# Designing a minibinder for farnesyl diphosphate synthase

The target is an archaeal (2E,6E)-farnesyl diphosphate synthase.

Target sequence: MNAESILEEHIDIIDREIKKVFESRDFPRELYDMMKYHLGWVDENLEPVERYKGKRFRPTMCLLAYHSLAGVYNKALPAAASIELIHNFSLIHDDIEDRDETRRGKPTVWKHFGVEHAINAGDGMHVLANLAALRLQEVDVADAKIIDVLKILSNTVMKLCEGQYLDMGFENKMDVDIDLYLNMVYRKTAALIEASFWIGAMLATDNKVKIRHFRSFGRNIGIAFQIVDDIIGIWSSKTGKPRASDIRNKKKTLPVIYAISKASREDRAFIQKIYSKKELLSDKEVEKVLALLEKVKAREFSIETARKYEISALQEFDSLGIKNPSLEKIISLSKFLITRSY

Starting binder sequence: RSGSNVAELRELLREFRERRRFFPDINARFFGLSSRLFNLRLDFDEAEEIAEEILESFGEDEDEEELEEQMEELQAEMEALLEAFDELEAEAEQ

The two are predicted to dock like this:
């Protein structure tokens, strides 16, 4: 079964669960409509759309992790919904912080409704994520496990904040190394993917070693996923963004960090000079940075690094000694995310 | 048997702490190993966390037979992580 079919199988059940935290919440209607607009359920005129076209891969991974150990889905649904709400609330706030005007081909919440409303909508969605996780009580999950889920989710949200802080700070930091980059990537991106697998497993079993294997799988896939995204942001022309948009915006991602470490003193001084200015890079400056990346084989290093994280993840599942269709679906989805042509 | 597994796990925790002391030096000296060391550091953190949870649960009203199985599984994994560190350190010295 291909990755898109796996995701499509789960979208309706996930969205049905998310919608439960909106039930009986209709005043003031516009606040909830802003959240629904971001989630893809209403359009720019706040009219219902036929169907959300998003992927919902984080909650899908949570459900698959649970199913691989328990053989059913039902007890993981409230946690999967919470994970998706956390993901989306962070996107509402990140779009403000990054000054992103479009997302999924439409104006962002702050661009369409204003910054103040977007801040409040993101705050509200964060609270709804907590309320979604509390619905674990309605599916007979023990209170001790619900507390553990809330601790994992809360610490994950803190990691998201830490990662966003680090990422924003990189613009003004001249000495970003691979360790600091990985600390940022883990917190900003991998931590929620890690939590998706971790929570799915812990809801299904009390075996701490098996839970760790799922947790570590998610961490490794999450890091690999973000490294691939960084490669795409430089070398792909198929994202709907101009080629090398991350270079033009002076983003310090793995290929650039590696290239700076390998550069001659002269080339390093050049990159640091142009990255310190306020303006976006000119076309000539972009081409010079791309030439340096090619000279030191930064793309190849980045691809190899992502593959090492993928291999580390697969080794965690080999250690489980379990074979079933849900693990095969997890592996298929993970390979889709990491081997994207963009 | 259970005293042996508890003693083994505590010794592995000590071995983890000793190796962790070298992480900053290796990271600073060997740029090409930073990613592997980062990942290994997180693996160490997770294994230590679980080991401490199991040790705190042992002797309580928990199912000791199930905890013994987990201890044996964790011992094997912690030994593999120590080997992974030793291999990384040996590569760094070349």
């Amino acid at each position: 079964m291909n990755a898109e079919s796996i995701l499509e199988e789960h979208i309706d059940i996930i969205d049905r669960e998310i919608k439960k935290v909106f039930e009986s919440r209709d005043f003031p209607r516009e606040l909830y409509d802003m959240m629904k607009y971001h989630l893809g359920w209403v359009d720019e005129n706040l009219e219902p759309v036929e169907r959300y076209k998003g992927k919902r891969f984080r909650p899908t991974m949570c459900l698959l992790a649970y199913h691989s150990l328990a053989g059913v889905y039902n007890k993981a649904l409230p946690a999967a919904a919470s994970i998706e709400l956390i993901h989306n609330f962070s996107l509402i706030h990140d779009d403000i912080e990054d000054r992103d005007e479009t997302r999924r081909g439409k104006p962002t919440v702050w661009k369409h409704f204003g910054v103040e409303h977007a801040i409040n909508a993101g705050d509200g969605m964060h609270v709804l994520a907590n309320l979604a996780a509390l619905r674990l009580q309605e599916v007979d999950v023990a209170d001790a496990k619900i507390i553990d889920v809330l601790k994992i989710l809360s610490n994950t949200v803190m990691k998201l904040c830490e990662g966003q802080y680090l990422d924003m700070g990189f613009e003004n930091k001249m000495d970003v190394d691979i360790d600091l980059y990985l600390n940022m990537v883990y917190r900003k991106t991998a931590a929620l993917i890690e939590a998706s697998f971790w929570i799915g497993a812990m809801l299904a079993t009390d075996n701490k070693v098996k839970i760790r294997h799922f947790r570590s799988f998610g961490r490794n896939i999450g890091i690999a996923f973000q490294i691939v995204d960084d490669i795409i942001g430089i070398w792909s022309s198929k994202t709907g963004k101009p080629r090398a948009s991350d270079i033009r915006n002076k983003k310090k991602t793995l290929p650039v960090i590696y290239a700076i470490s390998k550069a001659s003193r002269e080339d390093r001084a050049f990159i640091q000079k142009i990255y310190s200015k306020k303006e976006l890079l000119s076309d000539k400056e972009v081409e010079k940075v791309l030439a340096l990346l090619e000279k030191v084989k930064a793309r190849e290093f980045s691809i190899e690094t992502a593959r090492k994280y993928e291999i580390s993840a697969l080794q965690e599942f080999d250690s489980l000694g379990i074979k079933n269709p849900s693990l095969e679906k997890i592996i298929s989805l993970s390979k889709f995310l990491i081997t994207r042509s963009y | 048997r259970s005293g042996s597994n508890v003693a083994e796990l505590r010794e592995l925790l000590r071995e983890f702490r000793e190796r962790r002391r070298f992480f900053p030096d290796i990271n600073a000296r060997f740029f090409g190993l930073s990613s592997r060391l980062f990942n290994l550091r997180l693996d160490f953190d997770e294994a230590e966390e679980i080991a401490e949870e199991i040790l705190e649960s042992f002797g309580e009203d928990e199912d000791e037979e199930e905890l013994e199985e987990q201890m044996e599984e964790l011992q094997a994994e912690m030994e593999a992580l120590l080997e992974a560190f030793d291999e990384l350190e040996a590569e760094a010295e070349q």

All structures and binding effects described here are computational predictions, and none has been measured.

## The contacts of binder helices 2 and 3

The first variant carries F31Y+D43Y, and the predicted verdict is destabilizing relative to the starting design, which remains the reference. In helix 2, binder Phe31 packs against target Ile178, Tyr258 and Ser261, while Tyr31 shifts from Tyr258 toward Asp177. Tyr43 trades a salt bridge with target Arg219 for hydrogen bonds to Asn220 and Glu316. The new polar contacts apparently fail to compensate, although either mutation could be responsible.

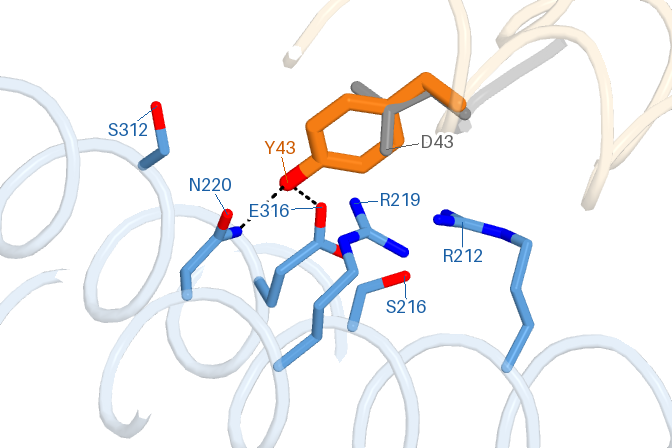
D43Y beside target Ser216, Arg219, Asn220 and Glu316, with the old side chain gray, the new one orange and target residues blue. These views use one predicted model apiece and draw its polar contacts as dashes; the description keeps to bonds found in a majority of the models.

Following F38N, predicted binding is greatly reduced. Binder Phe38 lies against target Leu182, Asn183 and Tyr186, and with asparagine there the binder cannot be placed reliably. A small polar amide is probably a poor substitute for the ring's broad nonpolar surface.

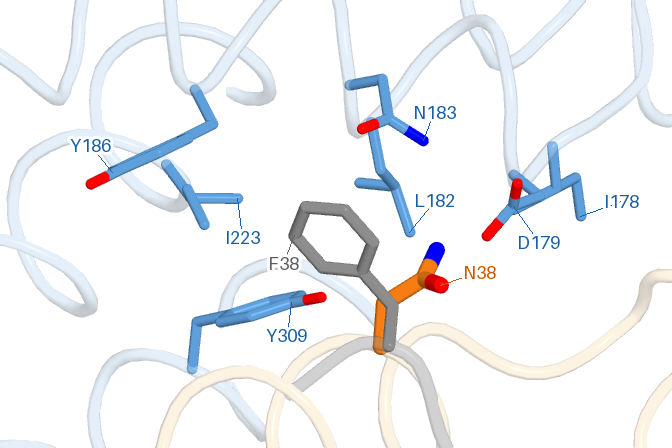
F38N laid onto the reference pose, near target Leu182, Asn183 and Tyr186.

Introducing L42A+E73G+E77S is expected to lower binding sharply. Ala42 keeps the contact of Leu42 with target Arg219 but no longer reaches Tyr186. In helix 3, Gly73 leaves target Val209, and Ser77 gives up a salt bridge to Arg212 and a hydrogen bond to His213. Every truncation removes something, so the cost cannot be assigned to one.

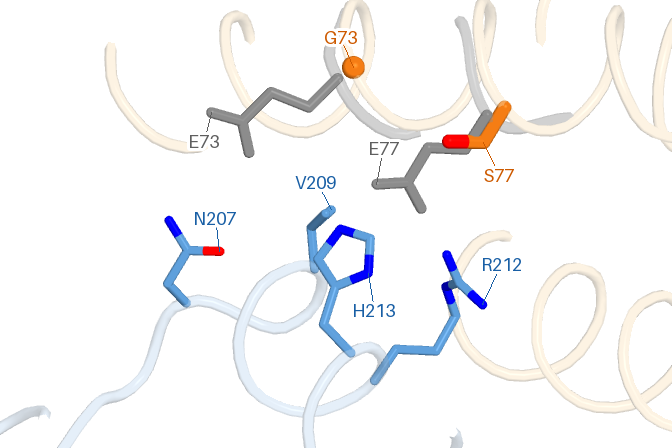
E73G and E77S opposite target Val209, Arg212 and His213.

With E49L in place, the reference is predicted to be much the better binder. Binder Glu49 pairs with target Arg215, whereas leucine makes no lasting contact. This isolated change suggests that the charge pair matters.

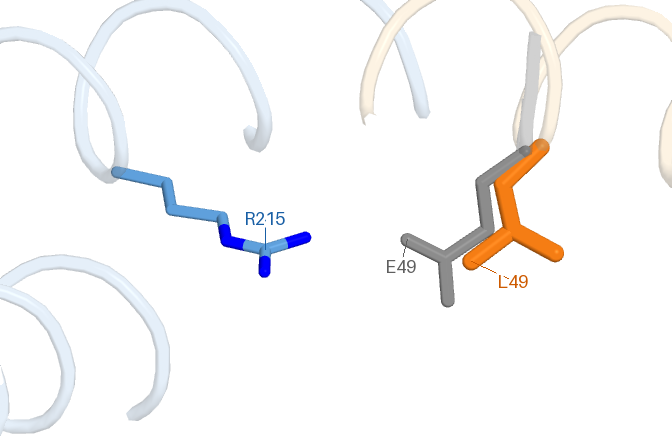
E49L beside target Arg215.

## Around target Ile178 and Arg212

For S34T+S35I+E53Q, the computed verdict is stabilizing, and this variant becomes the reference. Binder Ser35 hydrogen-bonds to target Tyr309; Ile35 instead packs among Ile178, Leu182 and Tyr309. Thr34 keeps target Ile178 and adds Asp179, while Gln53 rests on Lys208 as glutamate did. Covering a nonpolar patch with isoleucine is a plausible source of the gain, but no variant isolates it.

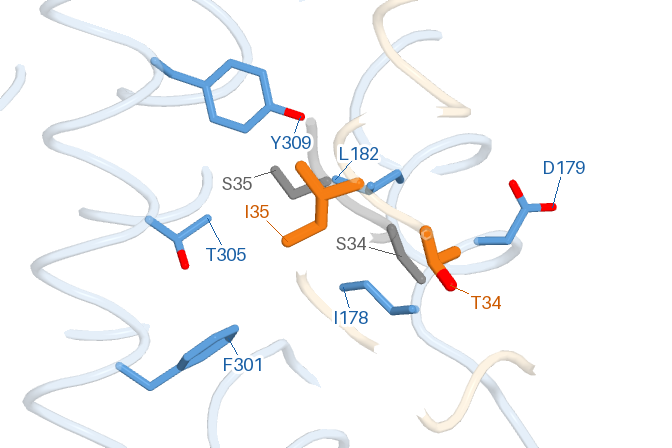
S34T and S35I near target Ile178, Asp179, Leu182 and Tyr309.

After E46N+I50V, modelled binding falls steeply. Binder Glu46 forms salt bridges with target Arg215 and Arg219 and a hydrogen bond with Ser216. Neutral Asn46 replaces these with a hydrogen bond to Arg215, while Val50 preserves the packing of Ile50 on Lys208 and Arg212. The lost charge is therefore the likelier cause.

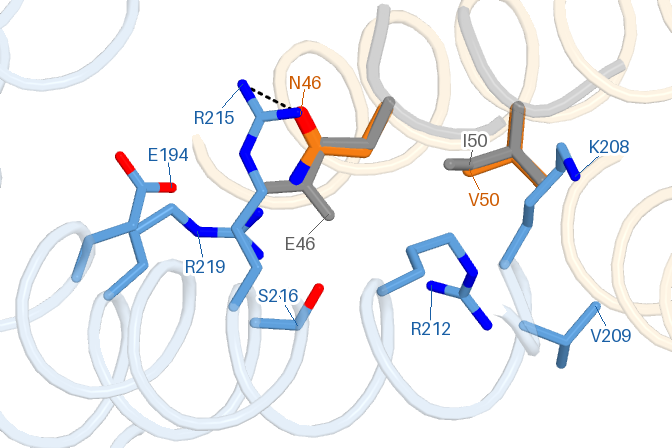
E46N and I50V facing target Lys208, Arg212, Arg215 and Arg219.

Introducing F31P is predicted to raise binding, and the proline is carried into the new reference. Binder Phe31 by now touches target Ile178, Ile257, Tyr258, Ser261 and Phe301, yet Pro31 has no persistent contact. The contacts do not explain the gain. Proline is often accommodated at the start of a helix, so a backbone effect is possible.

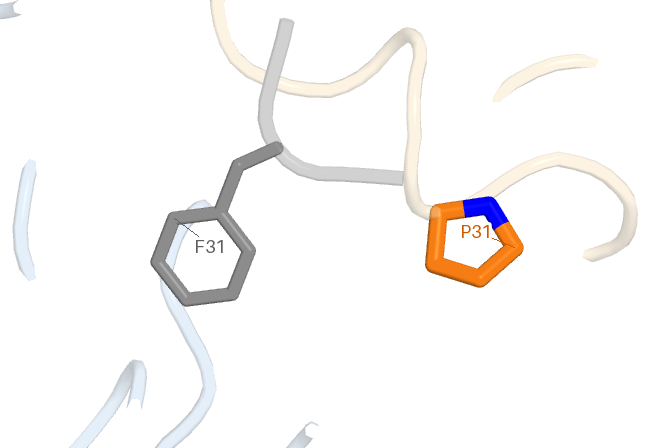
F31P, with the old binder laid onto the new pose and no target residue close enough to draw.

## The Leu182 and Tyr309 surface and its surroundings

Should I35L+F38A+E49D be adopted, the reference is expected to bind far better. No dependable pose emerges. The mutations reshape the side chain against target Ile178 and Tyr309, remove the ring from Leu182, and shorten the acid that reaches Arg215. The result echoes F38N, though all three may contribute.

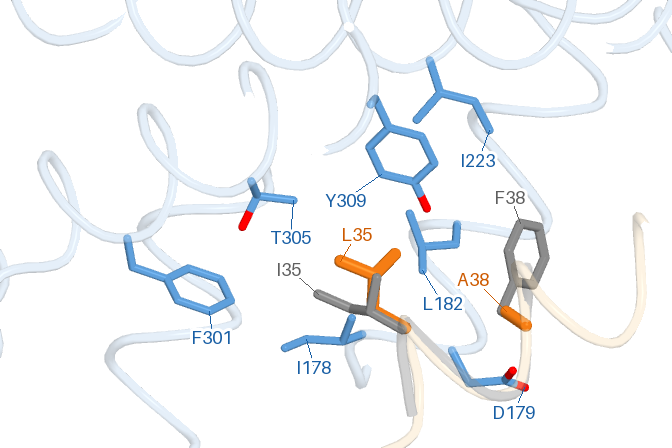
I35L and F38A laid onto the reference pose, near target Ile178, Leu182 and Tyr309.

G32E receives a predicted verdict of roughly neutral and is not retained. Neither glycine nor glutamate at this helix 2 position engages the target consistently, so the added charge has no evident partner.

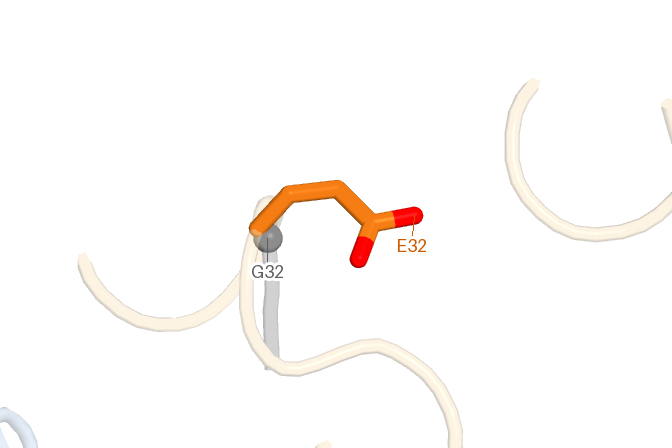
G32E, with no target residue close enough to draw.

Following N27K+N39W+E73S, computed binding is much reduced, and the pose becomes uncertain. In the reference, binder Asn27 grazes target Asp179 from a loop, Asn39 hydrogen-bonds to Tyr309, and Glu73 packs on Val209. Tryptophan may be too bulky for the space at position 39, but its effect is not separable from the others.

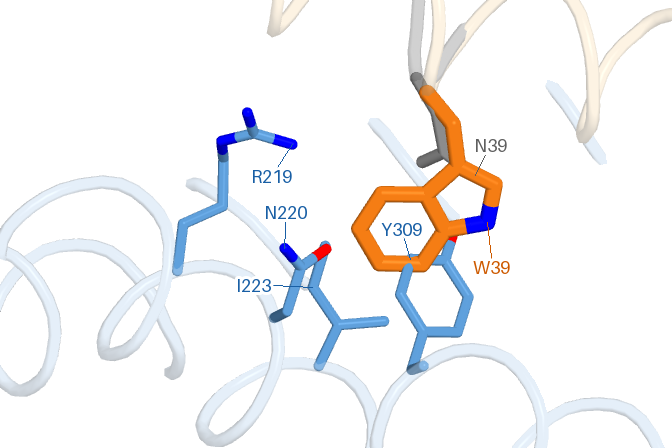
N39W laid onto the reference pose, near target Arg219, Asn220, Ile223 and Tyr309.

Introducing I35W+A47D+E73Y is expected to weaken binding considerably. Binder Trp35 keeps target Tyr309 and reaches Lys308, but abandons Ile178, Leu182 and Phe301, and binder Asn39 loses its hydrogen bond to Tyr309. Asp47 gains a salt bridge with target Arg212, which alanine only brushed, and Tyr73 stays on Val209. A new charge pair seemingly cannot offset the poorer nonpolar fit.

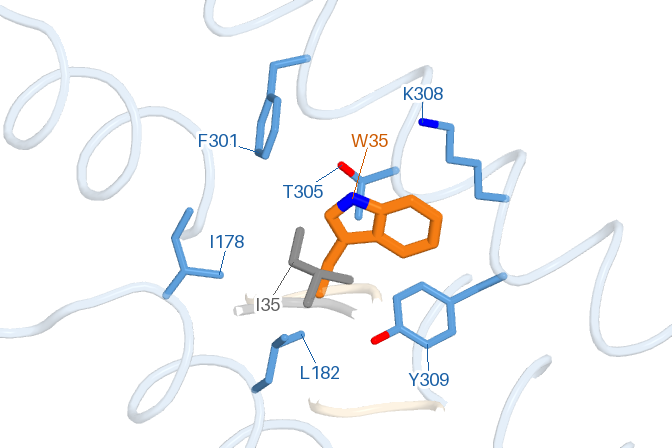
I35W among target Ile178, Leu182, Phe301, Lys308 and Tyr309.

If F38T is made, the reference is predicted to remain far ahead. Binder Thr38 still touches target Leu182 and gains a hydrogen bond to Asp179, but loses Asn183. Elsewhere, binder Leu42 leaves target Tyr186 and binder Glu46 loses its salt bridge to Arg215. The ring may thus help seat the neighboring turns of the helix.

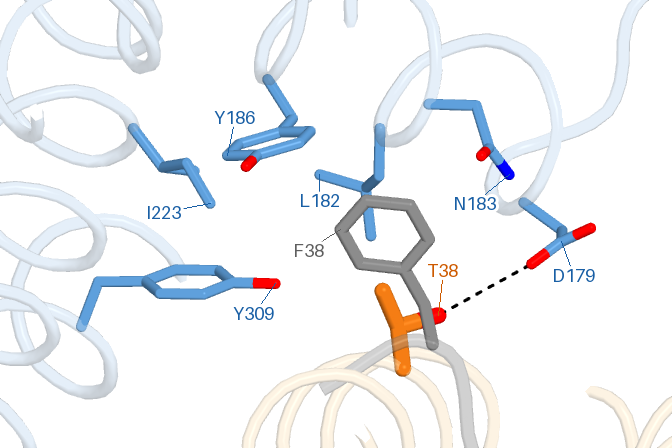
F38T near target Asp179, Leu182, Asn183 and Tyr186.

For F38M+I50F+Q70E, the modelled verdict is strongly destabilizing, with no trustworthy pose. Flexible methionine replaces the ring on target Leu182, and phenylalanine adds bulk beside Lys208 and Arg212. Glu70 lacks the amide with which Gln70 probably donates its hydrogen bond to the backbone of target Lys208. Any of these could be costly, so nonpolar character alone is not shown to suffice at position 38.

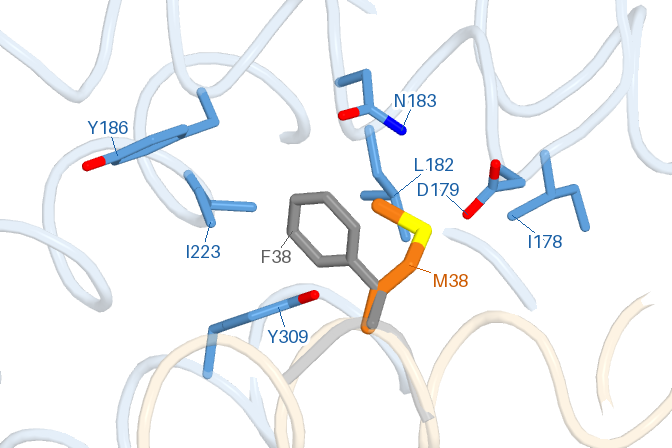
F38M laid onto the reference pose, near target Leu182, Asn183 and Tyr186.

## The Lys208 to Arg219 stretch and the interface margins

After I54Q+L74W, predicted binding is greatly diminished. Binder Ile54 and Leu74 only skim target Lys208 and Val209, respectively. Gln54 loses that contact, while Trp74 packs on Val209 and Arg212. Meanwhile, binder Gln53 leaves target Lys208 and binder Glu77 loses its hydrogen bond to His213. The larger ring may displace its neighbors, or the mutations may disturb packing between the binder's helices.

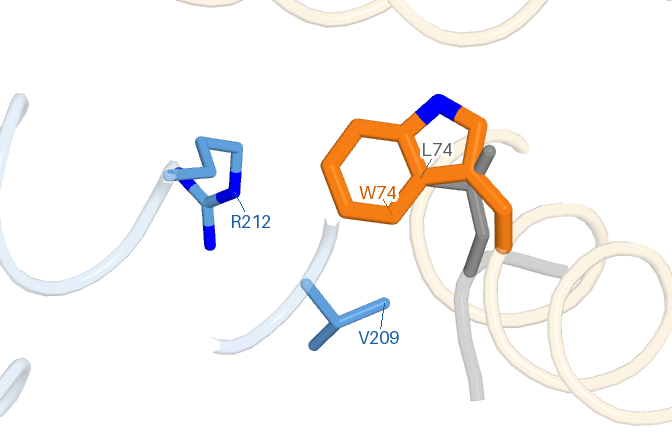
L74W against target Val209 and Arg212.

Introducing F30T+I50V is predicted to strengthen binding, and both mutations join the reference. Neither side chain at loop position 30 holds a contact with the target, and Val50 packs on target Lys208 and Arg212 as isoleucine did. Binder Pro31, however, now settles against target Ile178, Tyr258 and Phe301, perhaps because the adjoining loop adjusts. The tolerance of valine here also supports E46N as the liability in the earlier pair.

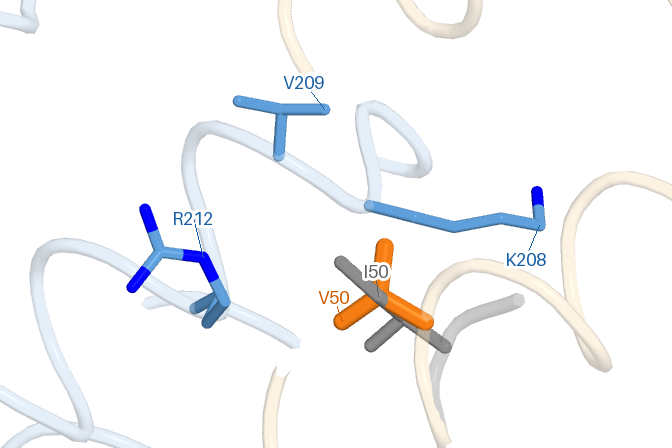
I50V beside target Lys208, Val209 and Arg212.

Were L42F+D43S+E46K adopted, the reference would be the better predicted binder. Phe42 retains the contacts of leucine with target Tyr186 and Arg219, but Ser43 forfeits the salt bridge to Arg219. Lys46 loses the pairing with target Arg212, Arg215 and Arg219 and brings a positive charge close to Arg215. Electrostatics is the most plausible explanation, although the penalty is smaller than for E46N+I50V.

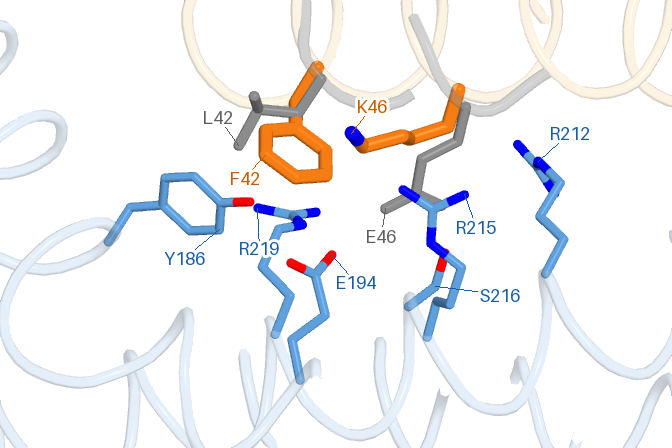
L42F and E46K facing target Tyr186, Arg212, Arg215 and Arg219.

For L37R, the computed verdict is strongly destabilizing, and the binder has no reliable placement. Binder Leu37, in helix 2, makes no stable contact with the target, so lost contacts offer no explanation. The leucine may support the binder's own fold, or arginine may interfere with docking.

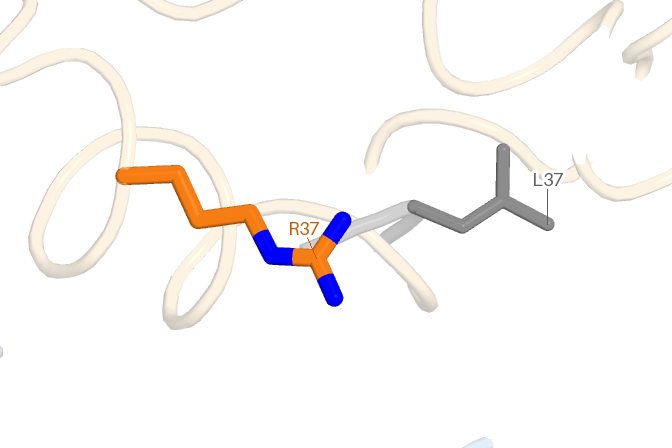
L37R laid onto the reference pose, with no target residue close enough to draw.

## The interface as a whole

The best design combines F30T+F31P+S34T+S35I+I50V+E53Q. Its predicted binding is far better than that of the starting design, and its interface is modelled with confidence.

Final binder sequence: RSGSNVAELRELLREFRERRRFFPDINARTPGLTIRLFNLRLDFDEAEEVAEQILESFGEDEDEEELEEQMEELQAEMEALLEAFDELEAEAEQ

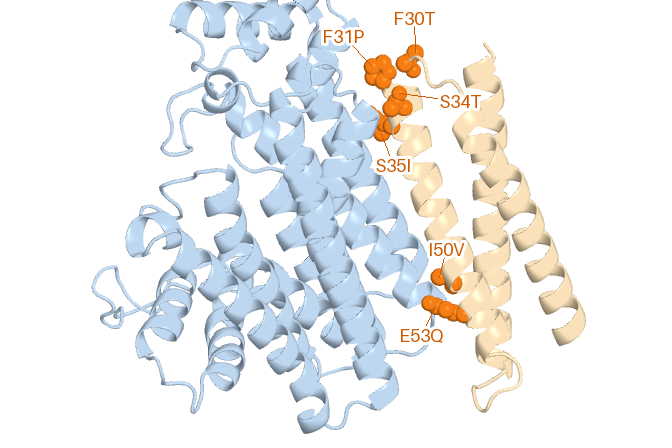
The final complex, with the target pale blue, the binder pale orange and side chains that differ from the start as orange spheres.

The predictions favor a binder whose helix 2 spans a largely nonpolar patch and a basic one. On the first, Ile35 fits among target Ile178, Leu182, Phe301 and Tyr309, supported by binder Pro31 and Thr34 and by the hydrogen bond from binder Asn39 to target Tyr309. Position 38 appears to need phenylalanine against target Leu182, Asn183 and Tyr186, since every variant replacing it fares much worse. Binder Leu42 extends this packing to target Tyr186 and Arg219.

On the basic patch, the predictions favor acids at binder positions 43, 46, 49 and 77, facing target Arg212, Arg215 and Arg219, with the cleanest evidence for Glu49. Compact Val50 and the amide of Gln70 suit the region around target Lys208. The changes to avoid are small polar residues at position 38, arginine at 37, and loss or reversal of the acidic charges. Tryptophan at 35, 39 or 74 also looks unfavorable, although each is tested only alongside other mutations.